Reading a Binder Surface on a DUF1810 Domain-Containing Protein

The surface considered here belongs to a DUF1810 domain-containing protein from Helotiales. It is built mostly from helices, with a few loops at its edges, and it is mixed in character: greasy and aromatic side chains lie close to several arginines. A binder therefore has to offer nonpolar packing and well-placed negative charge together. The binder is a small helical protein of 63 residues. Every structure below, and every change in binding, is a computed prediction; nothing was measured at the bench.

Target sequence: MGQSFLSKFSIRGPETFTTFQHISSHTMGFKDTFNLARFVTAQVRQYPTALAEMRRGAKTSHWIWYIFPQMVGLSQSFNGMRYGITTLEEAQAYLKHPVLGSRLVEITQVVLDSATKDIRILMGSGIDVIKMQASMTLFLRADLEKEVFDFQAVLDKYYNGISHTETDDILST

Starting binder sequence: MTIAELFEKYAAEDDLERLFRDYDALLDDETGGETAKESGATFAQMDALGVAILARIAELEAQ

In the starting model, two binder helices did most of the work. On helix 2, Phe20 packed on the target's Phe9, Val44 and Arg45, Tyr23 packed on Thr41 and hydrogen-bonded to Tyr83, and Asp24 formed a salt bridge with Arg45. On helix 4, Phe43 packed on the target's Phe78, Met81 and Arg82, while Asp47 hydrogen-bonded to Asn35 and formed a salt bridge with Arg82. This design was the first incumbent. Each step below was one substitution, or a few made together, judged against the incumbent of the moment.

The first step was G33A/A48E/A55D, with one substitution in helix 3 and two in helix 4. Under this variant, interaction with the target was predicted to be favoured, and it became the incumbent. Gly33 had made no steady contact, whereas Ala33 packed on the target's Phe78. Glu48 and Asp55 made no steady contact. The pose also shifted: binder Tyr23 now hydrogen-bonded to the backbone of Thr41, while Phe20 lost Phe9 and Val44 but kept Arg45. The new methyl group on Phe78 may have helped, but the three substitutions were not separated.

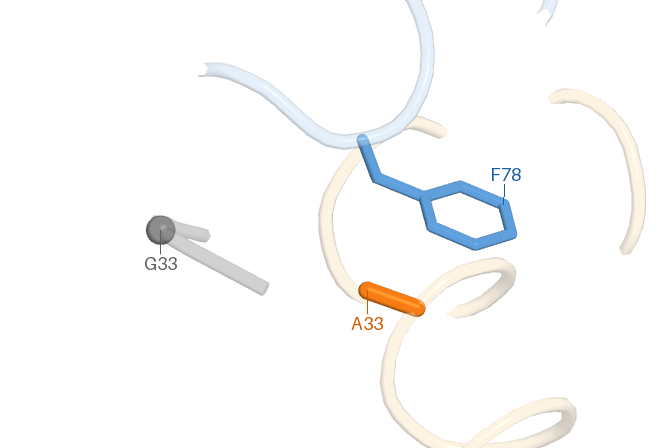
Close-up of G33A, with the old binder laid onto the new pose: old side chain gray, new one orange, and the target's Phe78 blue. Only one of the repeated predictions is pictured each time, with dashes for its possible hydrogen bonds; a bond that most other predictions lack is treated as absent in the text.

The second step was A62L, near the end of helix 4. With this substitution, the incumbent was predicted to be much the better binder of the target, and it stayed in place. Neither Ala62 nor Leu62 made a steady contact with the target. The pose shifted, however, and the binder's Asp47 lost its hydrogen bond to the target's Asn35. That loss may have contributed, but the contacts do not fully explain so large a drop.

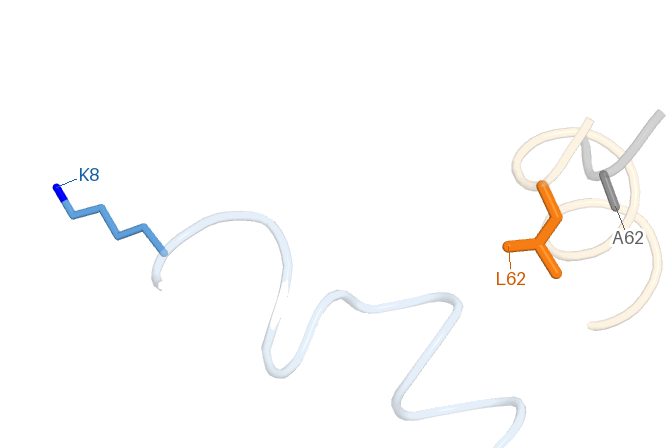
Close-up of A62L, with the target's Lys8 drawn.

The third step was L27V, at the end of helix 2. Relative to the incumbent, the predicted affinity for the target was lowered by a wide margin, so the substitution was dropped. Leu27 had packed on the target's Ala42, Gln46 and Tyr66, and its backbone had hydrogen-bonded to Tyr66 and Asn79. Val27 kept only the backbone bond to Asn79. Valine is also nonpolar but smaller, so the likely reason is that it filled this site less well.

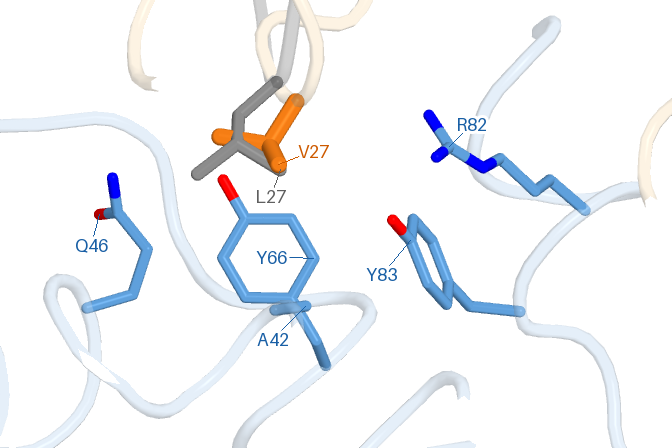
Close-up of L27V, with the target's Ala42, Gln46, Tyr66, Arg82 and Tyr83 drawn.

The fourth step was F20L/D47E/E61Q, one substitution in helix 2 and two in helix 4. The model suggested that this set severely hindered recognition of the target, and the incumbent was kept. In the incumbent, Phe20 packed on the target's Arg45, Asp47 held Asn35 and Arg82, and Glu61 packed on Arg12. The variant could not be placed on the target with confidence, so there are no new contacts to compare. D47E kept the negative charge on a longer side chain, while E61Q removed one. Which change did the harm cannot be told.

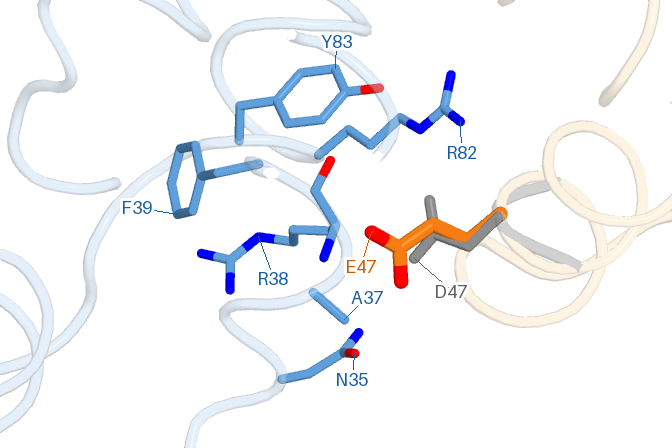
Close-up of D47E, with the variant laid onto the earlier design's pose and the target's Asn35, Ala37, Arg38, Phe39, Arg82 and Tyr83 drawn.

The fifth step was F20Y, in helix 2. Under this variant, interaction with the target was predicted to be essentially unaffected, and the incumbent was kept. Phe20 and Tyr20 both packed on the target's Arg45. Since tyrosine keeps the aromatic ring and adds only a hydroxyl group, the unchanged packing probably accounts for the unchanged result.

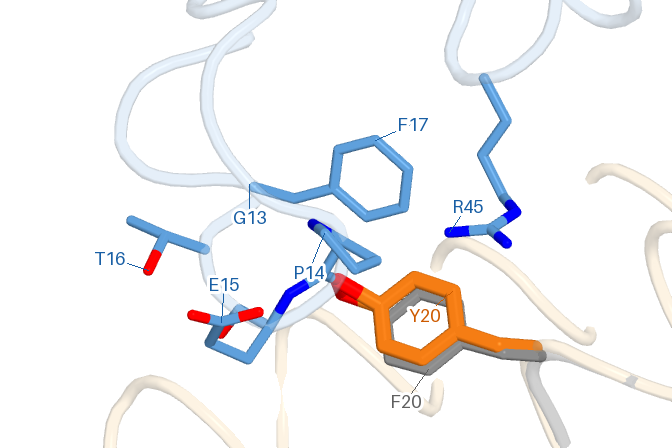
Close-up of F20Y, with the target's Gly13, Pro14, Glu15, Thr16, Phe17 and Arg45 drawn.

The sixth step was F20V/A33P/E61S, which touched helices 2, 3 and 4. With all three in place, the incumbent was predicted to be far the better binder of the target, and it remained. Phe20 had packed on the target's Arg45, Ala33 on Phe78 and Glu61 on Arg12. No reliable placement was found for the variant. The set removed an aromatic ring and a negative charge, and it put a proline, which restricts the backbone, into a helix. Any of these could have hurt; the step does not say which.

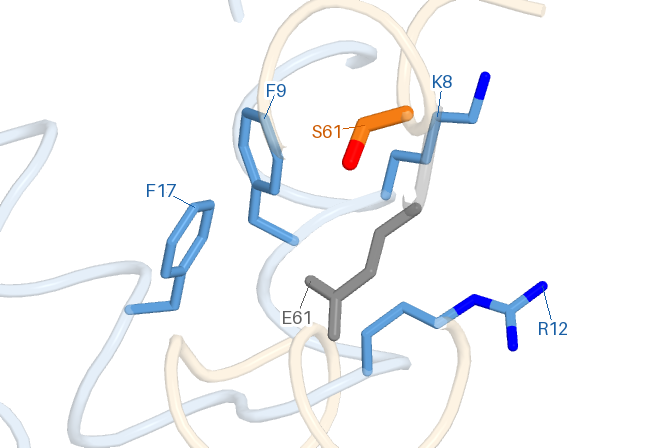
Close-up of E61S, with the variant laid onto the earlier design's pose and the target's Lys8, Phe9, Arg12 and Phe17 drawn.

The seventh step returned to position 27 with L27N. Relative to the incumbent, the predicted affinity for the target was again lowered by a wide margin, and leucine stayed. Asn27 lost the packing on the target's Ala42, Gln46 and Tyr66. In exchange it packed on Trp65 and Asn79, and its side chain hydrogen-bonded to both the backbone and the side chain of Asn79. The pose moved as well. The new polar contacts apparently did not repay the lost nonpolar ones, which fits the result for valine at the same position.

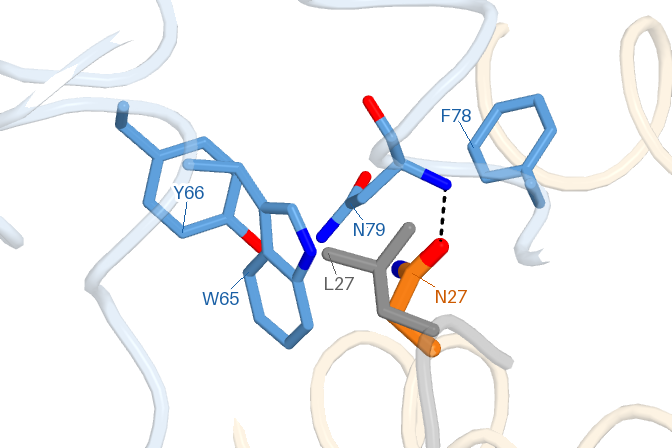
Close-up of L27N, with the old binder laid onto the new pose and the target's Trp65, Tyr66, Phe78 and Asn79 drawn.

The eighth step was Q63V, at the binder's last residue. The model suggested that this substitution did not noticeably affect recognition of the target, and the incumbent was kept. Neither side chain made a steady contact. The binder's Asp24 no longer packed on the target's Arg45, but this carried no clear predicted cost. A chain end that does not touch the target would be expected to tolerate such a change.

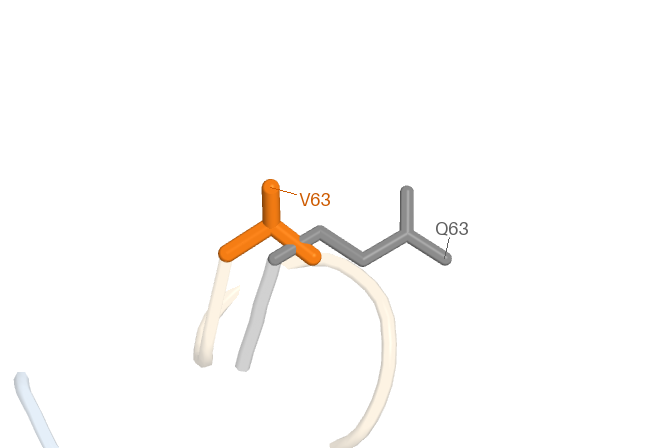
Close-up of Q63V, where no target residue is close enough to be drawn.

The ninth step was F20W/F43M/A62W, one substitution in helix 2 and two in helix 4. Under this variant, interaction with the target was predicted to be strongly disfavoured, and the incumbent was kept. Trp20 still packed on the target's Arg45, and Met43 still packed on Phe78, Met81 and Arg82, as Phe43 had. Trp62 made no steady contact. The pose shifted and Asp24 stopped packing on Arg45, a loss also seen with Q63V. The listed contacts therefore do not explain the large drop, and no one substitution can be blamed.

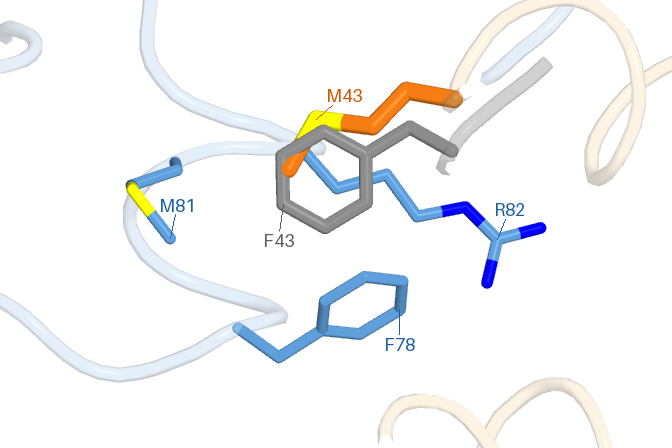
Close-up of F43M, with the target's Phe78, Met81 and Arg82 drawn.

The tenth step was A36R, in helix 3. If it had gone ahead, the incumbent would have been much the better binder of the target, according to the prediction. Ala36 packed on the target's Phe78. With arginine there, the binder could not be placed confidently. Arginine is long and positively charged where alanine is small and nonpolar, so the likely problem was bulk, charge or both beside Phe78.

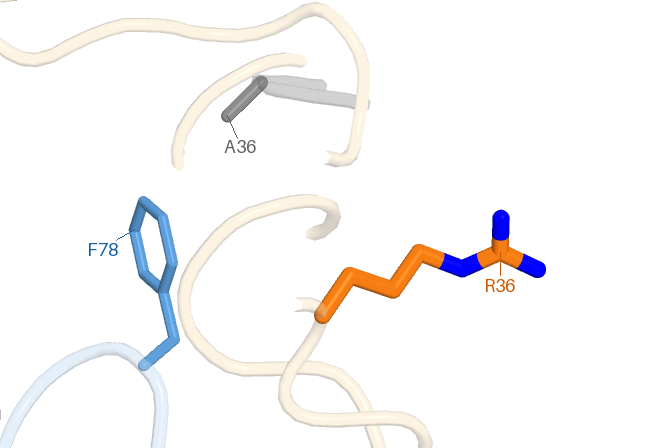
Close-up of A36R, with the variant laid onto the earlier design's pose and the target's Phe78 drawn.

The eleventh step was F20K, in helix 2. Relative to the incumbent, the predicted affinity for the target was raised, and Lys20 was carried forward. Phe20 had packed on the target's Arg45, and Lys20 did too, even though it brought one positive charge near another. The pose shifted: Leu54 of the binder now packed on Arg45, while Asp24 no longer did. The like charges would not be expected to help, so the gain is not explained by the contact at position 20 alone; the new Leu54 packing may have played a part.

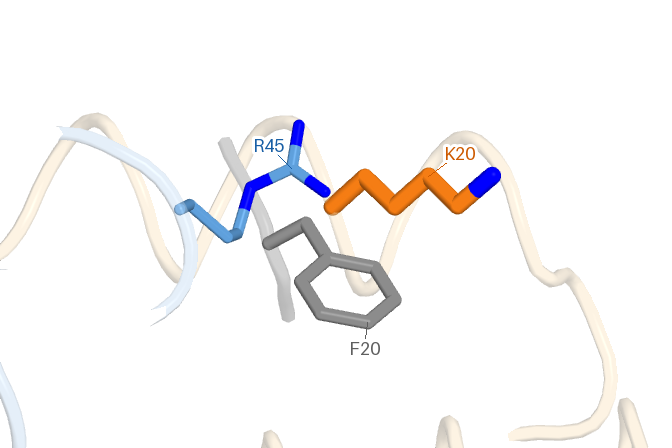
Close-up of F20K, with the target's Arg45 drawn.

The twelfth step was Y23D/D29N/F43D, in helices 2, 3 and 4. The model suggested that this set severely hindered recognition of the target, and the incumbent was kept. Tyr23 had hydrogen-bonded to the backbone of the target's Thr41 and packed on Arg45. Asp29 had packed on Trp65 and Asn79, and its side chain had hydrogen-bonded to the backbones of Phe78 and Asn79. Phe43 had packed on Phe78, Met81 and Arg82. No trustworthy pose emerged for the variant. Losing two aromatic rings to charged groups is a plausible cause, but D29N cannot be cleared.

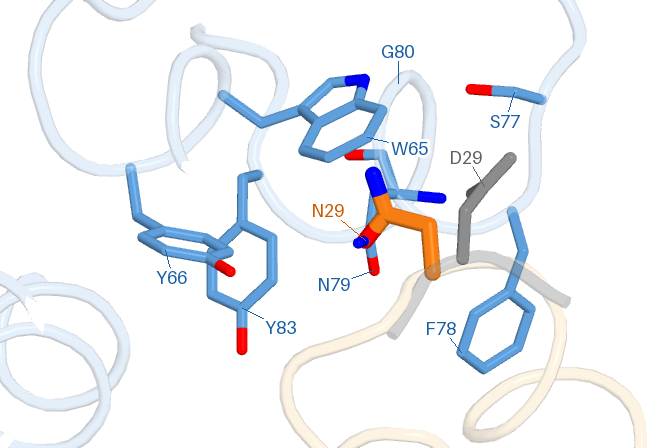
Close-up of D29N, with the variant laid onto the earlier design's pose and the target's Trp65, Tyr66, Ser77, Phe78, Asn79, Gly80 and Tyr83 drawn.

The thirteenth step was Y23F, in helix 2. Under this variant, interaction with the target was predicted to be favoured, and Phe23 was carried forward. Tyr23 had packed on the target's Arg45 and hydrogen-bonded to the backbone of Thr41. Phe23 gave up that hydrogen bond and packed on both Thr41 and Arg45, in a slightly different pose. The inference is that the aromatic ring mattered more here than the hydroxyl group.

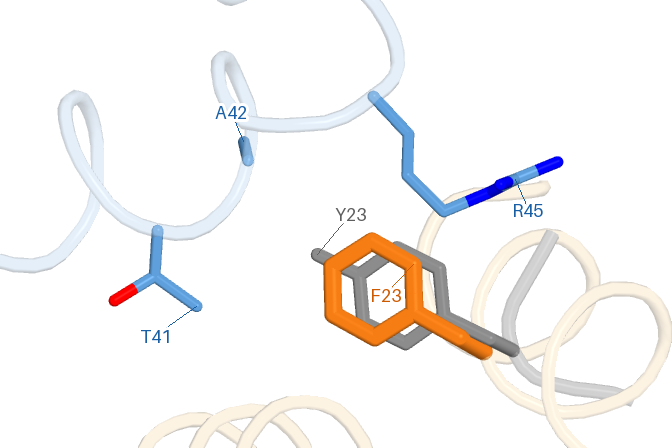
Close-up of Y23F, with the target's Thr41, Ala42 and Arg45 drawn.

The fourteenth step was A33I/M46W/G50N, one substitution in helix 3 and two in helix 4. With these in place, the incumbent was predicted to be far the better binder of the target, and it stayed. Ala33 and Met46 both packed on the target's Phe78, and Gly50 came only loosely near Thr41. The variant had no dependable placement. All three new side chains are larger than the old ones, so crowding is a reasonable suspicion, though the step cannot say where.

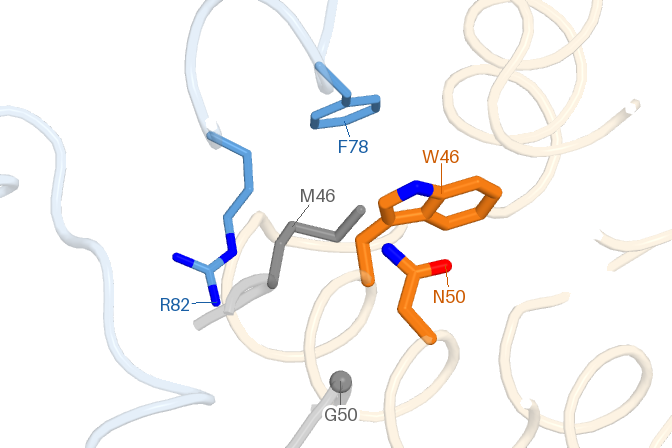
Close-up of M46W and G50N, with the target's Phe78 and Arg82 drawn.

The fifteenth step was D24W/A33S/A52F, in helices 2, 3 and 4. Relative to the incumbent, the predicted affinity for the target was lowered by a wide margin, and the set was dropped. Asp24 had formed a salt bridge with the target's Arg45 and a hydrogen bond to Gln46; Trp24 only grazed Gln46. Ser33 still packed on Phe78, as Ala33 had, and position 52 made no steady contact before or after. The lost negative charge opposite Arg45 is a likely contributor, but it was not tested alone.

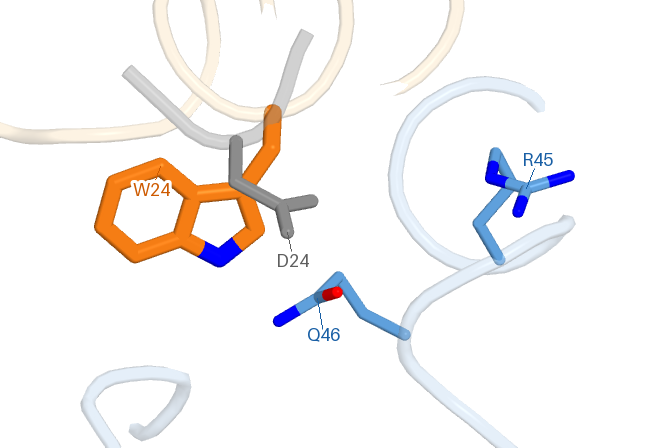
Close-up of D24W, with the target's Arg45 and Gln46 drawn.

The sixteenth step was T35I/V51A/D55A, one substitution in helix 3 and two in helix 4. The model suggested that the set did not clearly affect recognition of the target, so the incumbent was kept. Position 35 made no steady contact in either form, and position 51 stayed at the fringe of Thr41. Asp55 lost a faint contact with the target's Lys8, while the binder's Leu54 gained packing on Thr41. With so little contact at the three positions, a small net effect is unsurprising, though opposing effects could also have cancelled.

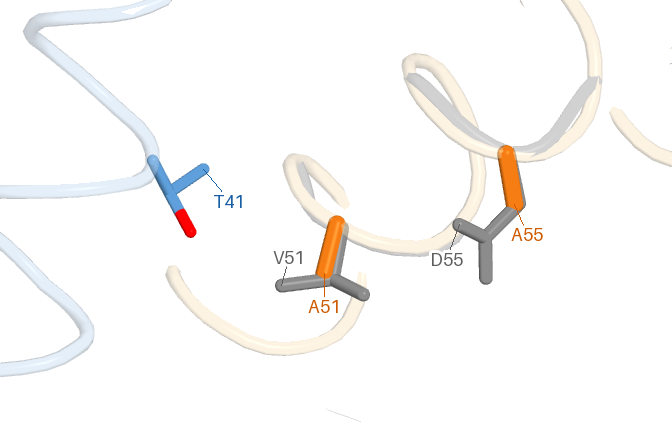
Close-up of D55A and V51A, with the old binder laid onto the new pose and the target's Thr41 drawn.

The seventeenth step was F43E, in helix 4. Under this variant, interaction with the target was predicted to be strongly disfavoured, and Phe43 was retained. The phenylalanine had packed on the target's Phe78, Met81 and Arg82. With glutamate, no confident placement was found. Arg82 might welcome a negative charge, but glutamate cannot replace the nonpolar, aromatic surface facing Phe78 and Met81, which is the likely reason for the drop.

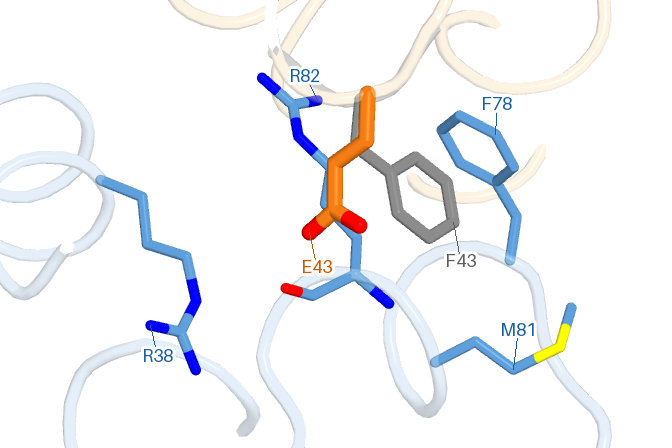
Close-up of F43E, with the variant laid onto the earlier design's pose and the target's Arg38, Phe78, Met81 and Arg82 drawn.

The eighteenth step was D28P, in the loop between helices 2 and 3. If it had gone ahead, the incumbent would have been much the better binder of the target, according to the prediction. Asp28 itself came only marginally near the target's Asn79, so lost contact there explains little. The variant could not be placed reliably. Proline restricts the backbone, and the neighbours Leu27 and Asp29 both contact the target, so a disturbed loop is a plausible cause.

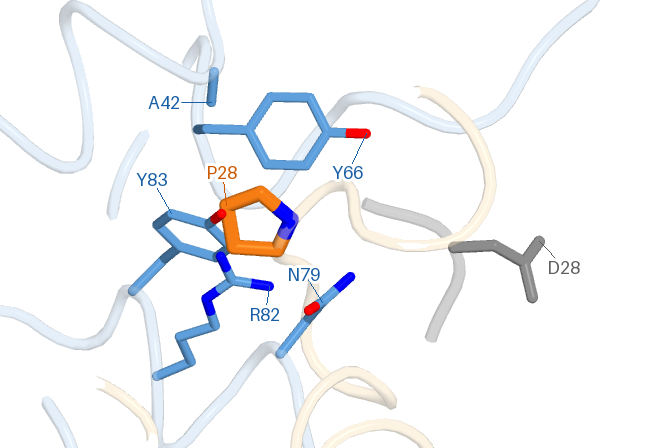
Close-up of D28P, with the variant laid onto the earlier design's pose and the target's Ala42, Tyr66, Asn79, Arg82 and Tyr83 drawn.

The best design overall was therefore the incumbent set at the Y23F step. It carries G33A, A48E, A55D, F20K and Y23F, and was predicted to bind far better than the starting design.

Final binder sequence: MTIAELFEKYAAEDDLERLKRDFDALLDDETGAETAKESGATFAQMDELGVAILDRIAELEAQ

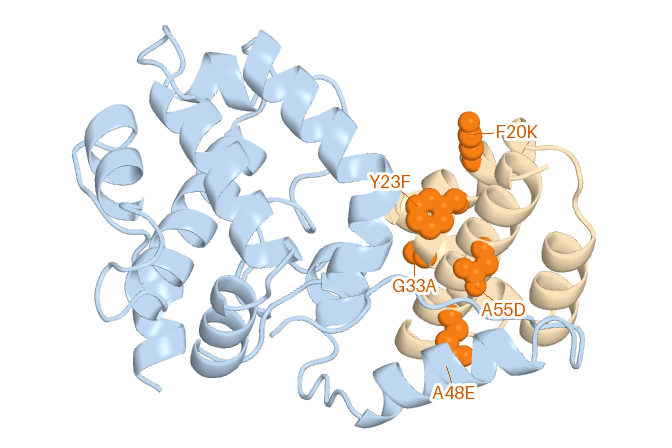
The whole final complex, with the target pale blue, the binder pale orange, and the side chains that differ from the start shown as orange spheres.

What does this target want from a binder? The predictions favour a nonpolar core of contacts. Position 27 is the clearest case: leucine packed on the target's Ala42, Gln46 and Tyr66, and both valine and asparagine, each tried alone, were much worse. At position 43, phenylalanine suits Phe78, Met81 and Arg82, and glutamate is to be avoided; methionine kept those contacts but was tried only within a losing set. Position 23 favours phenylalanine over tyrosine, beside Thr41 and Arg45.

Around Phe78, the predictions favour small side chains from helix 3. Alanine served at positions 33 and 36, and arginine at 36 was strongly disfavoured. Isoleucine, proline and serine at 33 appeared only in losing sets, so their own effects remain open. Met46 also packs on Phe78, and its replacement by tryptophan was likewise never isolated.

Negative charge belongs opposite the arginines: Asp24 pairs with Arg45, and Asp47 with Arg82. Asp29 adds hydrogen bonds to the backbones of Phe78 and Asn79. Keeping all three is the cautious choice, since changes to them were tried only in combination. Position 20 is more permissive than charge alone would suggest: tyrosine matched phenylalanine, and lysine improved on it despite facing Arg45.

Finally, distance from the target does not guarantee freedom. Valine at position 63 was tolerated, but leucine at 62 was much worse without touching the target, and proline at 28 was much worse where contact was slight. The predictions favour leaving those two positions alone while preserving the packing and charge pairs around them.